User: A phenylalanine on an antirestriction protein from Enterobacterales meets three helices of a 64-residue minibinder. What surrounds it?

The target sequence is MNTATPDFQPARILDGYVRLRFLPALFGDDFFRAEYNVYLYADRYLEGYDGAVWDFAQLPDSGGFMKPATDESWRFVNPNNGSDMTVSSEAAGIIITALVLNHRSWMYDRHDEEELCRHYCLRHRQLMAYTETHPEAAAIFRALD

The starting binder is MFAEIIEILGKKDPKLFKIFLNNSRDFLKDFLSEDSEKYKKIDKMNGIELYKLYFELIEEADKQ

Predicted starting complex, target first:
């Protein structure tokens, strides 16, 4: 019998001066536009979102995500894929960040921005790998389907 | 250029852009002395000024 549970290692919430470097490293030279997209998608998909303080969660492989800096749950609603689910702030952050990373990778591919496309694809892969062992993996992958 | 991008974002969705600016101001305050001129002015800075301040702080951190 295989009773092994994946050994989930939670992301590190950054503090201090390392926070200044997070968004440029996660996204790239376009990080202001990417950050704006995170807030746009939060406004669009998180019911009741009216701004929030956001944490920066760092993965061991230099990937990461942004998440609301609360312990609250959020109703994530996306009519385009039929999503309507309640998720933690971390899961909401993973979903929102993944949507932004995927959107921008496709956008840069379409406009022949190969370096930025490759970077966004890498960040997306890193976040999806983190998600595979996450306690809310099923909900996150369903939201991103 | 960045100035044009900031202007476009502010015109497209002013409410969301205000949320964006307030997040930027709150974030950057953590890296400024409360006695500094920039800390005292940050709530009046527009998106271009905040963007410039962000890069100035990154460059200062890189010198350490």
């Amino acid at each position: 019998m295989n009773t092994a549970t994946p050994d989930f290692q939670p992301a590190r919430i950054l503090d201090g001066y390392v926070r200044l470097r997070f968004l440029p490293a996660l996204f790239g030279d376009d990080f202001f536009r990417a950050e704006y997209n995170v807030y746009l998608y939060a406004d669009r998909y998180l019911e009741g979102y009216d701004g929030a303080v956001w944490d920066f969660a760092q993965l061991p492989d230099s990937g990461g995500f942004m998440k609301p800096a609360t312990d609250e749950s959020w109703r994530f609603v996306n009519p385009n894929n039929g999503s309507d689910m309640t998720v933690s702030s971390e899961a909401a952050g993973i979903i929102i960040t993944a949507l932004v990373l995927n959107h921008r990778s496709w956008m840069y591919d379409r406009h022949d921005e190969e370096e930025l496309c490759r970077h966004y694809c890498l960040r997306h892969r890193q976040l999806m790998a983190y998600t595979e062992t996450h306690p809310e993996a099923a909900a996150i992958f369903r939201a991103l389907d | 250029m960045f100035a044009e991008i900031i202007e476009i974002l502010g015109k497209k969705d002013p409410k969301l852009f205000k949320i964006f600016l307030n997040n930027s101001r709150d974030f950057l305050k953590d890296f400024l002395s409360e006695d500094s001129e920039k800390y005292k002015k940050i709530d009046k800075m527009n998106g271009i000024e905040l963007y410039k301040l962000y890069f100035e702080l990154i460059e200062e951190a890189d010198k350490q």

Advisor: That residue, target Phe32, lies between two patches. One holds target Tyr36, Tyr39 and Leu40, near acidic Asp43. The other holds target Leu20, Phe31 and Phe56, bordered by Arg19 and Arg21. Every structure and binding effect here is computed, not measured.

User: Describe how the binder mutant p.Phe20Ile binds compared with the start.

Advisor: It is predicted to bind more weakly. In binder helix 2, Phe20 spans target Phe32, Glu35, Tyr36 and Tyr39. Isoleucine keeps only the tyrosines, although binder Met1 picks up target Phe32. A shorter side chain, branched next to the backbone, probably cannot span this surface.

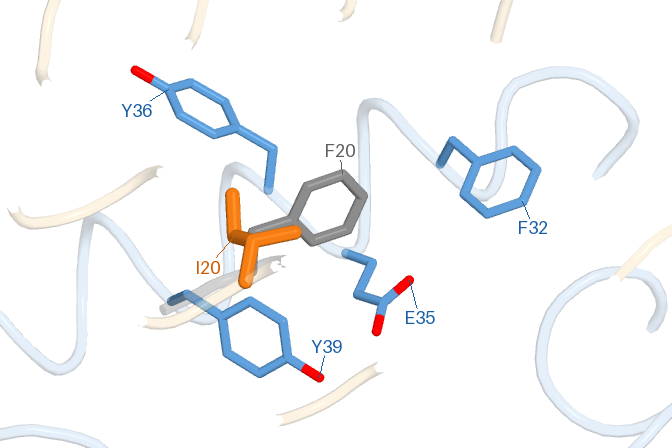
Binder p.Phe20Ile with target Phe32, Glu35, Tyr36 and Tyr39, showing the old side chain in gray, the new in orange and the target in blue. Here and below, any dashes link polar atoms that lie close in one sampled model; the discussion ignores those that don't recur across predictions.

User: Does combining p.Ile5Gly, p.Phe20Leu and p.Tyr54His help or harm?

Advisor: It helps greatly in the predictions, and becomes the best design so far. Binder Leu20 keeps all of phenylalanine's partners, while binder Leu21 and Ser24 now reach target Phe32. In helix 4, His54 trades tyrosine's nonpolar contacts with target Leu20 and Phe32 for a hydrogen bond to that leucine's backbone, still touching target Phe31. Gly5 in helix 1 nearly lets go of target Arg33. Smaller side chains may let the helices settle closer, but no substitution can be credited individually.

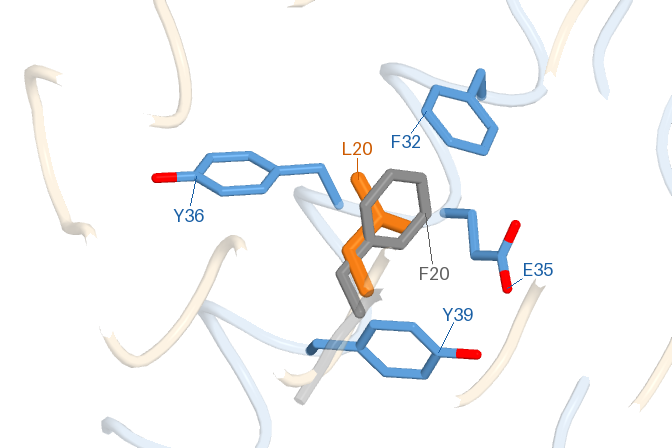
Binder p.Phe20Leu with target Phe32, Glu35, Tyr36 and Tyr39.

User: I'm considering adding p.Phe2Thr. Is binding better or worse?

Advisor: Neither, it is predicted to be about the same. Phe2, in the binder's opening loop, lies against target Asp29 and Asp30. Threonine makes no lasting contact, but binder Met1 reaches target Asp30, Phe32 and Arg33, perhaps compensating.

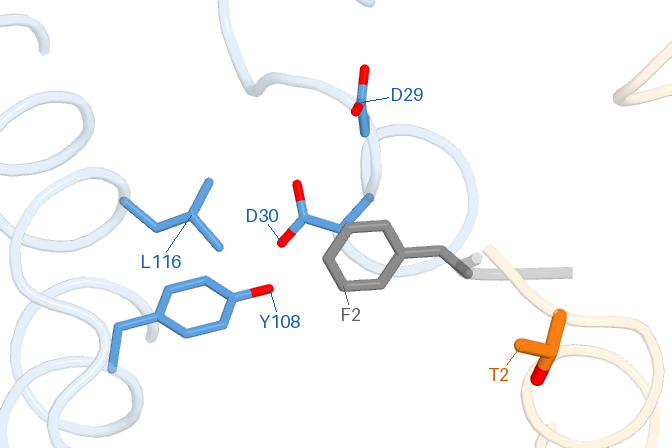
Binder p.Phe2Thr with target Asp29, Asp30, Tyr108 and Leu116.

User: Is the mutant with p.Phe2Asn, p.Phe27Gln and p.His54Tyr predicted to be the better binder?

Advisor: No, it is predicted to be far worse. Binder Asn2 loses the loop contacts, and Gln27 in helix 2 keeps target Phe56 but releases Arg19 and Leu20. Binder Tyr54 retains the backbone hydrogen bond and touches more of the target, yet binder Ile6 and Leu21 leave target Phe32. Making position 27 polar plausibly contributes, though it isn't isolated.

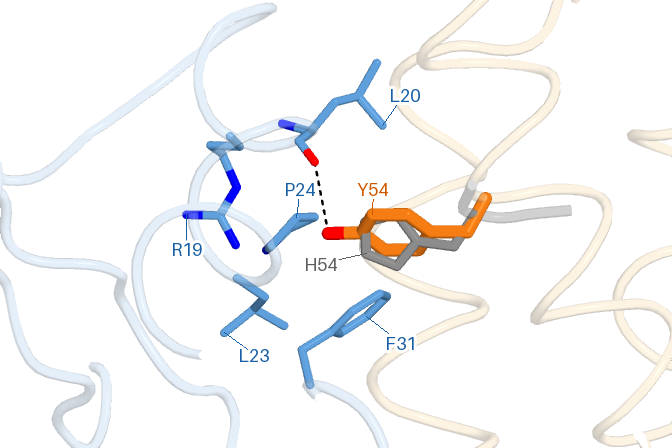
Binder p.His54Tyr with target Arg19, Leu20, Leu23, Pro24 and Phe31.

User: How does p.Leu16Tyr compare with the best design so far?

Advisor: Its modelled binding is weaker. Binder Leu16, in helix 2, rests on target Tyr36, Tyr39 and Leu40. Tyrosine gains a hydrogen bond to target Asp43 but loses Tyr39. Binder Lys15 switches its salt bridge from target Asp50 to Asp43, and binder Ile19 leaves target Gly51. The ring may be too bulky to sit snugly.

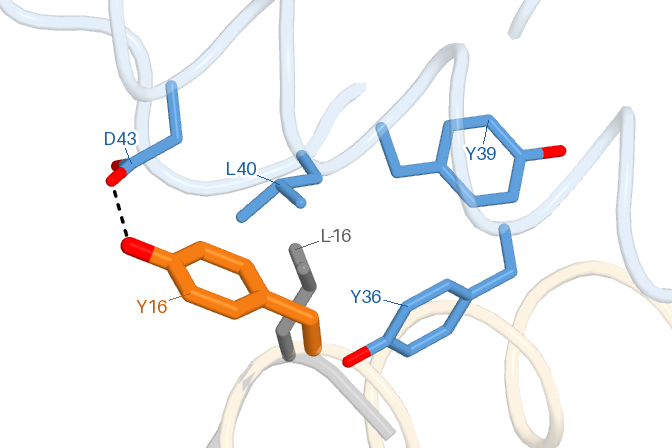
Binder p.Leu16Tyr with target Tyr36, Tyr39, Leu40 and Asp43.

User: Tell me plainly whether p.Phe2Leu, p.Lys12Asp and p.Leu20Val together help or harm.

Advisor: They harm predicted binding severely. Binder Leu2 keeps only target Asp29, Asp12 loses a faint contact with target Tyr36, and Val20 no longer reaches target Glu35. Binder Ile19, Leu21 and Asn23 also lose contacts. Valine branches next to the backbone, like the earlier isoleucine, making it the likeliest culprit without proving it.

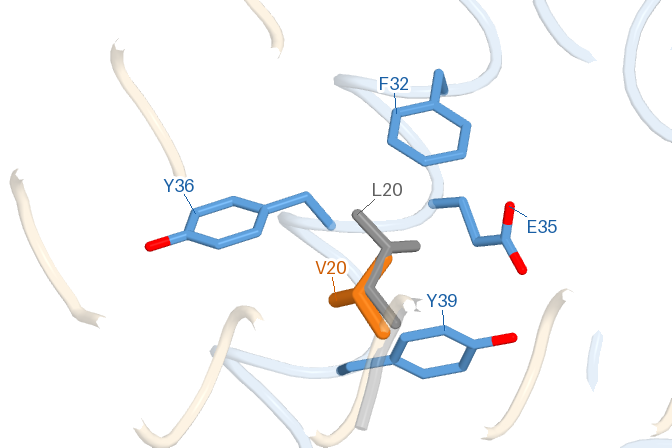
Binder p.Leu20Val with target Phe32, Glu35, Tyr36 and Tyr39.

User: Would ordering p.Phe2Trp get me better or worse binding?

Advisor: Neither, by the prediction. The larger ring keeps target Asp29 and Asp30 and adds Arg33, Tyr108 and Leu116. Extra contact from this loop apparently counts for little.

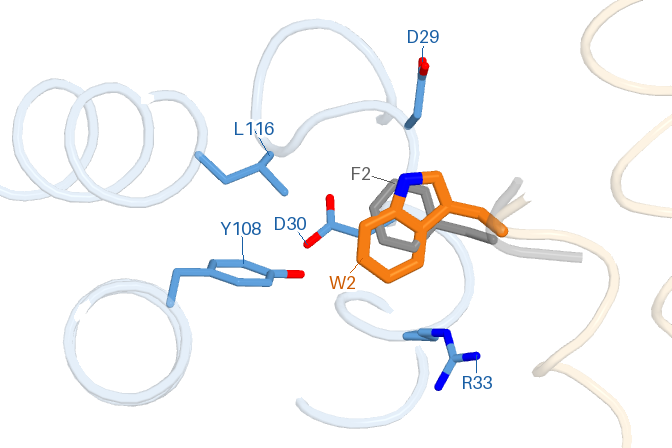
Binder p.Phe2Trp with target Asp29, Asp30, Arg33, Tyr108 and Leu116.

User: Is p.Ala61Asn expected to be the better binder?

Advisor: No, it is expected to be comparable. In binder helix 4, alanine grazes target Leu20 and Arg21, while asparagine grazes Tyr17 and Leu20. Neither engages firmly at this edge.

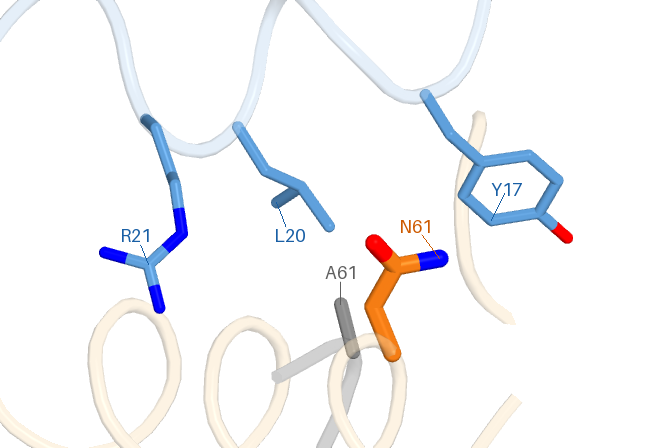
Binder p.Ala61Asn with target Tyr17, Leu20 and Arg21.

User: Describe the binding with p.Met1Gln, p.Phe2Tyr and p.His54Tyr.

Advisor: It is predicted to be weaker than in the best design so far. Binder position 1 stays free, and Tyr2 keeps phenylalanine's partners. Binder Tyr54 keeps histidine's contacts and adds nonpolar ones with target Leu20 and Pro24, so lost contacts don't explain the drop. Since position 2 tolerates other changes, I suspect position 54 prefers the smaller ring.

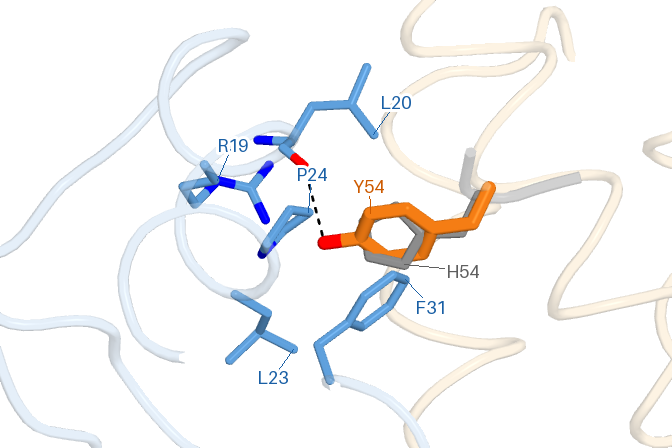
Binder p.His54Tyr with target Arg19, Leu20, Leu23, Pro24 and Phe31.

User: Does p.Phe55Gly help or harm?

Advisor: Neither, really, in the model. This helix 4 residue loses target Phe31, and binder Leu21 leaves target Phe32. Binder His54 still touches target Phe31, which may make the ring dispensable.

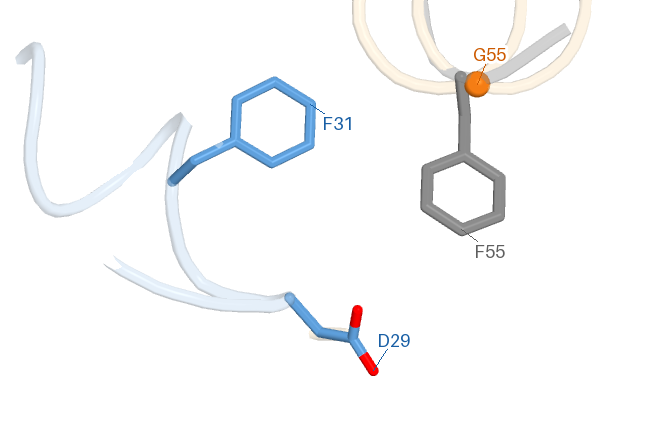
Binder p.Phe55Gly with target Asp29 and Phe31.

User: If I order p.Leu9Val, is binding better or worse?

Advisor: Worse; predicted binding drops. In helix 1, valine keeps leucine's contact with target Tyr36 and adds Arg33, but binder Leu16 shifts from target Tyr39 toward Asp43. The shorter side chain may unsettle the fit around the tyrosines.

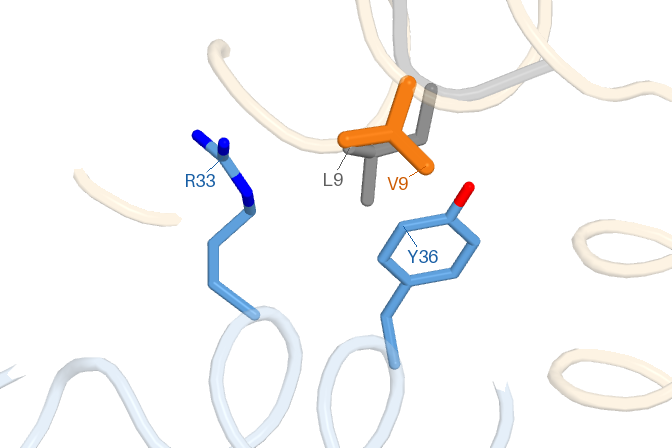
Binder p.Leu9Val with target Arg33 and Tyr36.

User: Is p.Leu16Ile predicted to be the better binder?

Advisor: Yes, predicted better, and it becomes the best design so far. Isoleucine keeps target Tyr36, Tyr39 and Leu40 and adds Asp43, which also forms a salt bridge with binder Lys15. Tyrosine reached Asp43 too, so the advantage probably lies in doing so without giving up target Tyr39 or Asp50.

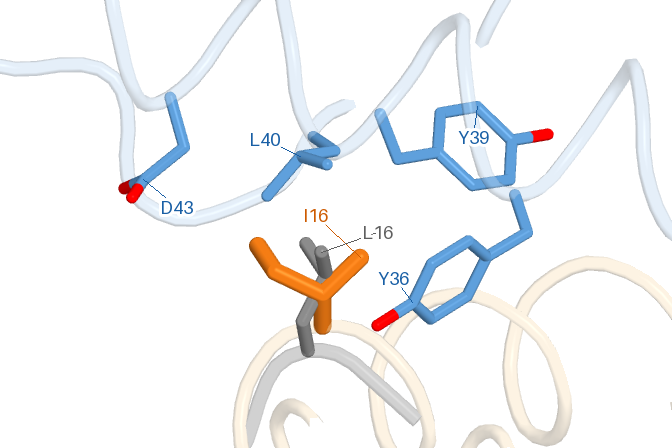
Binder p.Leu16Ile with target Tyr36, Tyr39, Leu40 and Asp43.

User: How does a mutant adding p.Ser24Thr, p.Lys41Asn and p.Leu57Ala compare?

Advisor: It is predicted to bind about equally. Binder Thr24 in helix 2 still meets target Phe32, Ala57 in helix 4 still meets target Leu20, and position 41 in helix 3 stays clear of the interface. Binder Phe17 gains target Tyr36, with no evident benefit.

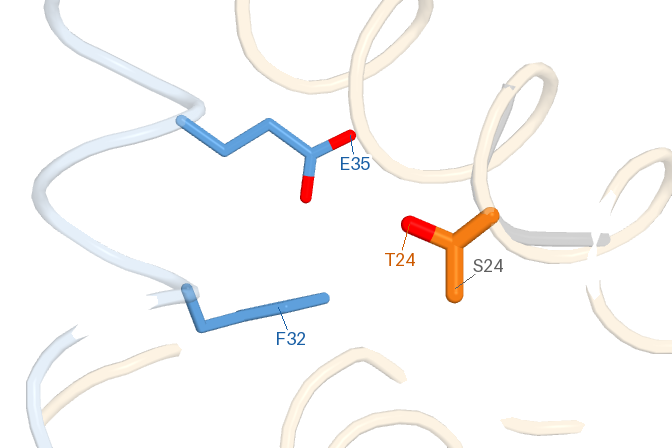
Binder p.Ser24Thr with target Phe32 and Glu35.

User: Plainly, does p.Glu4Asp help or harm?

Advisor: Neither, as computed. This binder loop residue keeps its negative charge and only brushes target Arg33 at either length.

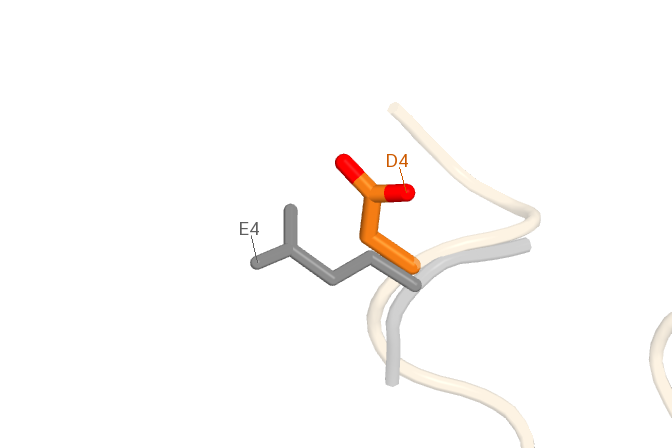
Binder p.Glu4Asp, with no target residue near enough to draw.

User: I'm weighing p.Phe2Pro, p.Ser24Thr and p.Asp30Gln together. Better or worse?

Advisor: Neither, predicted binding is about the same. Binder Pro2 loses the loop's contacts, including a backbone hydrogen bond to target Arg33, while binder Met1 moves in. Binder Thr24 keeps target Phe32. In helix 2, Gln30 replaces the salt bridge to target Arg19 with a hydrogen bond, suggesting the charge is optional.

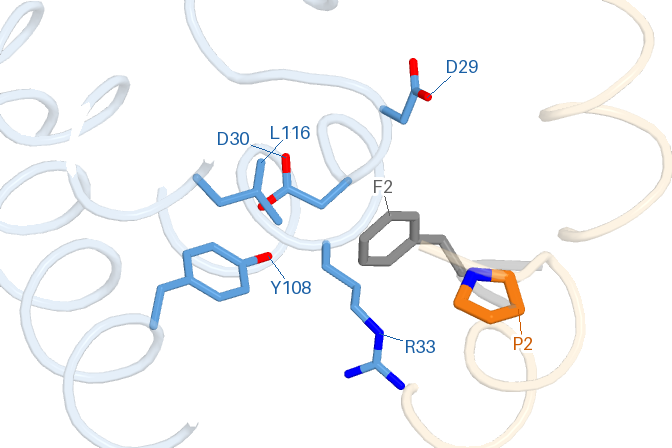
Binder p.Phe2Pro with target Asp29, Asp30, Arg33, Tyr108 and Leu116.

User: Does p.Lys12Glu make a better binder in the model?

Advisor: No, a comparable one. Either side chain in helix 1 just skims target Tyr36, and binder Glu4 gains a backbone hydrogen bond to target Arg33. Tolerating this charge reversal makes p.Lys12Asp a less likely cause of the earlier drop.

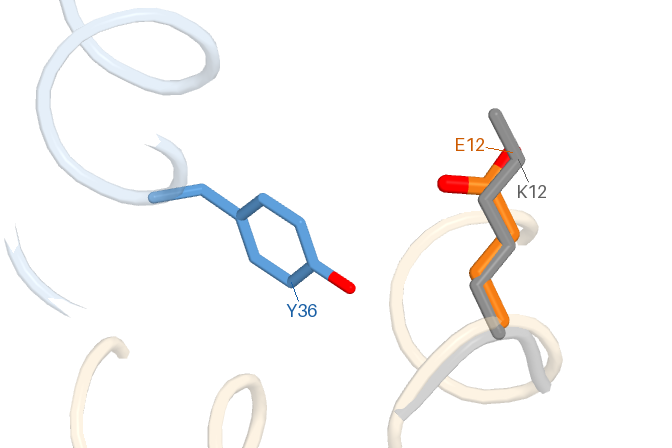
Binder p.Lys12Glu with target Tyr36.

User: Describe the binding with p.Phe27Gln, p.Leu28Tyr and p.Tyr51Val.

Advisor: It is predicted to be weaker. Binder Gln27 hardly reaches target Arg19, Leu20 and Phe56, although binder Tyr28 firms up contact with that leucine. In helix 4, Val51 keeps target Phe32 but loses Phe31 and the hydrogen bond to target Asp29's backbone. Binder Asp30 also loses its salt bridge. Removing either aromatic ring could be responsible.

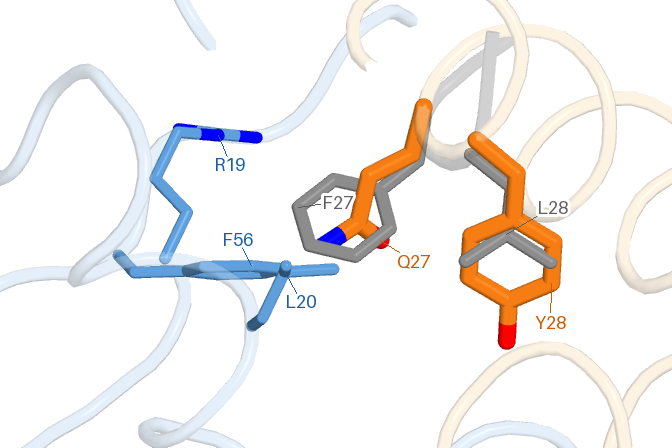
Binder p.Phe27Gln and p.Leu28Tyr with target Arg19, Leu20 and Phe56.

User: Do p.Leu21Phe, p.Tyr51Gln and p.Leu57Met together help or harm?

Advisor: They harm predicted binding. Binder Phe21 and Met57 keep target Phe32 and Leu20 respectively. Binder Gln51, like valine, loses target Phe31 and the Asp29 hydrogen bond, and binder Phe2 leaves the target's aspartates. The repeated loss points toward Tyr51, though it is never changed alone.

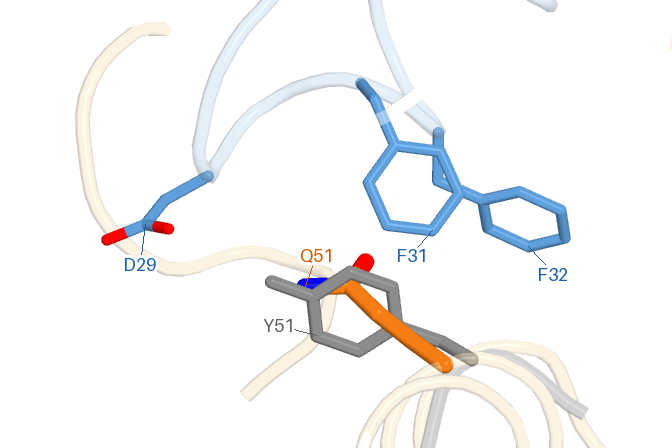
Binder p.Tyr51Gln with target Asp29, Phe31 and Phe32.

User: Would p.Phe27Leu, p.Asp30Asn and p.Phe31Met bind better or worse?

Advisor: Neither, they are predicted to be about level. Along binder helix 2, Leu27 keeps target Arg19 and Phe56 but not Leu20, and Asn30 loses the salt bridge. Met31 releases target Arg19, keeps Tyr17 and Leu20, and hydrogen-bonds through its backbone to Tyr17. Nonpolar side chains seem to suffice here without being aromatic.

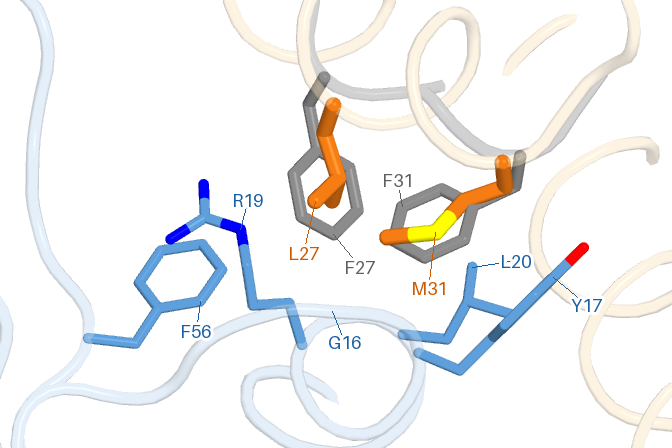
Binder p.Phe31Met and p.Phe27Leu with target Gly16, Tyr17, Arg19, Leu20 and Phe56.

User: Which design is best overall?

Advisor: The one carrying p.Ile5Gly, p.Leu16Ile, p.Phe20Leu and p.Tyr54His. It is predicted to bind far better than the start, with a confidently modelled interface.

Its sequence is MFAEGIEILGKKDPKIFKILLNNSRDFLKDFLSEDSEKYKKIDKMNGIELYKLHFELIEEADKQ

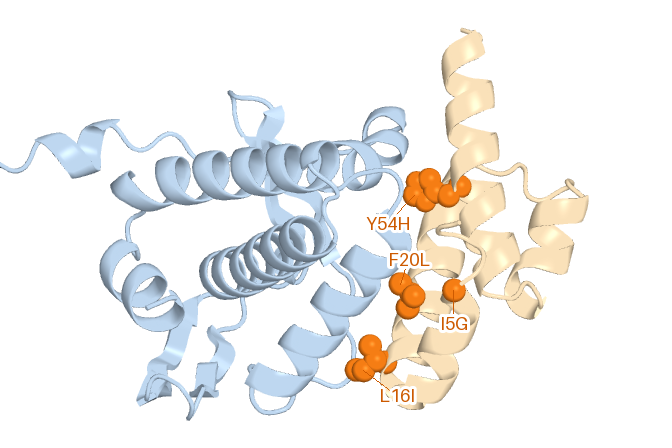
The final complex, with the target pale blue, the binder pale orange and side chains that differ from the start as orange spheres.

User: What does this target want from a binder?

Advisor: The predictions favor well-fitted nonpolar side chains across the aromatic center. That means binder Ile16 and Leu9 at the target's tyrosines, and binder Leu20 spanning target Phe32 to Tyr39. On the other side, they favor phenylalanine or perhaps leucine at binder position 27, against target Arg19 and Phe56. Binder Tyr51 and His54 each combine contact with target Phe31 and a hydrogen bond to the target's backbone. Evidence for Leu20 and these last three positions comes from combined substitutions, so it is less certain.

At the rim, the best model has binder Lys15 pairing with target Asp43 and Asp50, and binder Asp62 with target Arg21, though neither is varied. Binder positions 2, 4, 12, 30, 55 and 61 appear tolerant.

In the binder, the predictions argue against tyrosine at 16, valine at 9 and isoleucine at 20. More tentatively, they disfavor valine at 20, glutamine at 27, tyrosine at 54 and replacing Tyr51.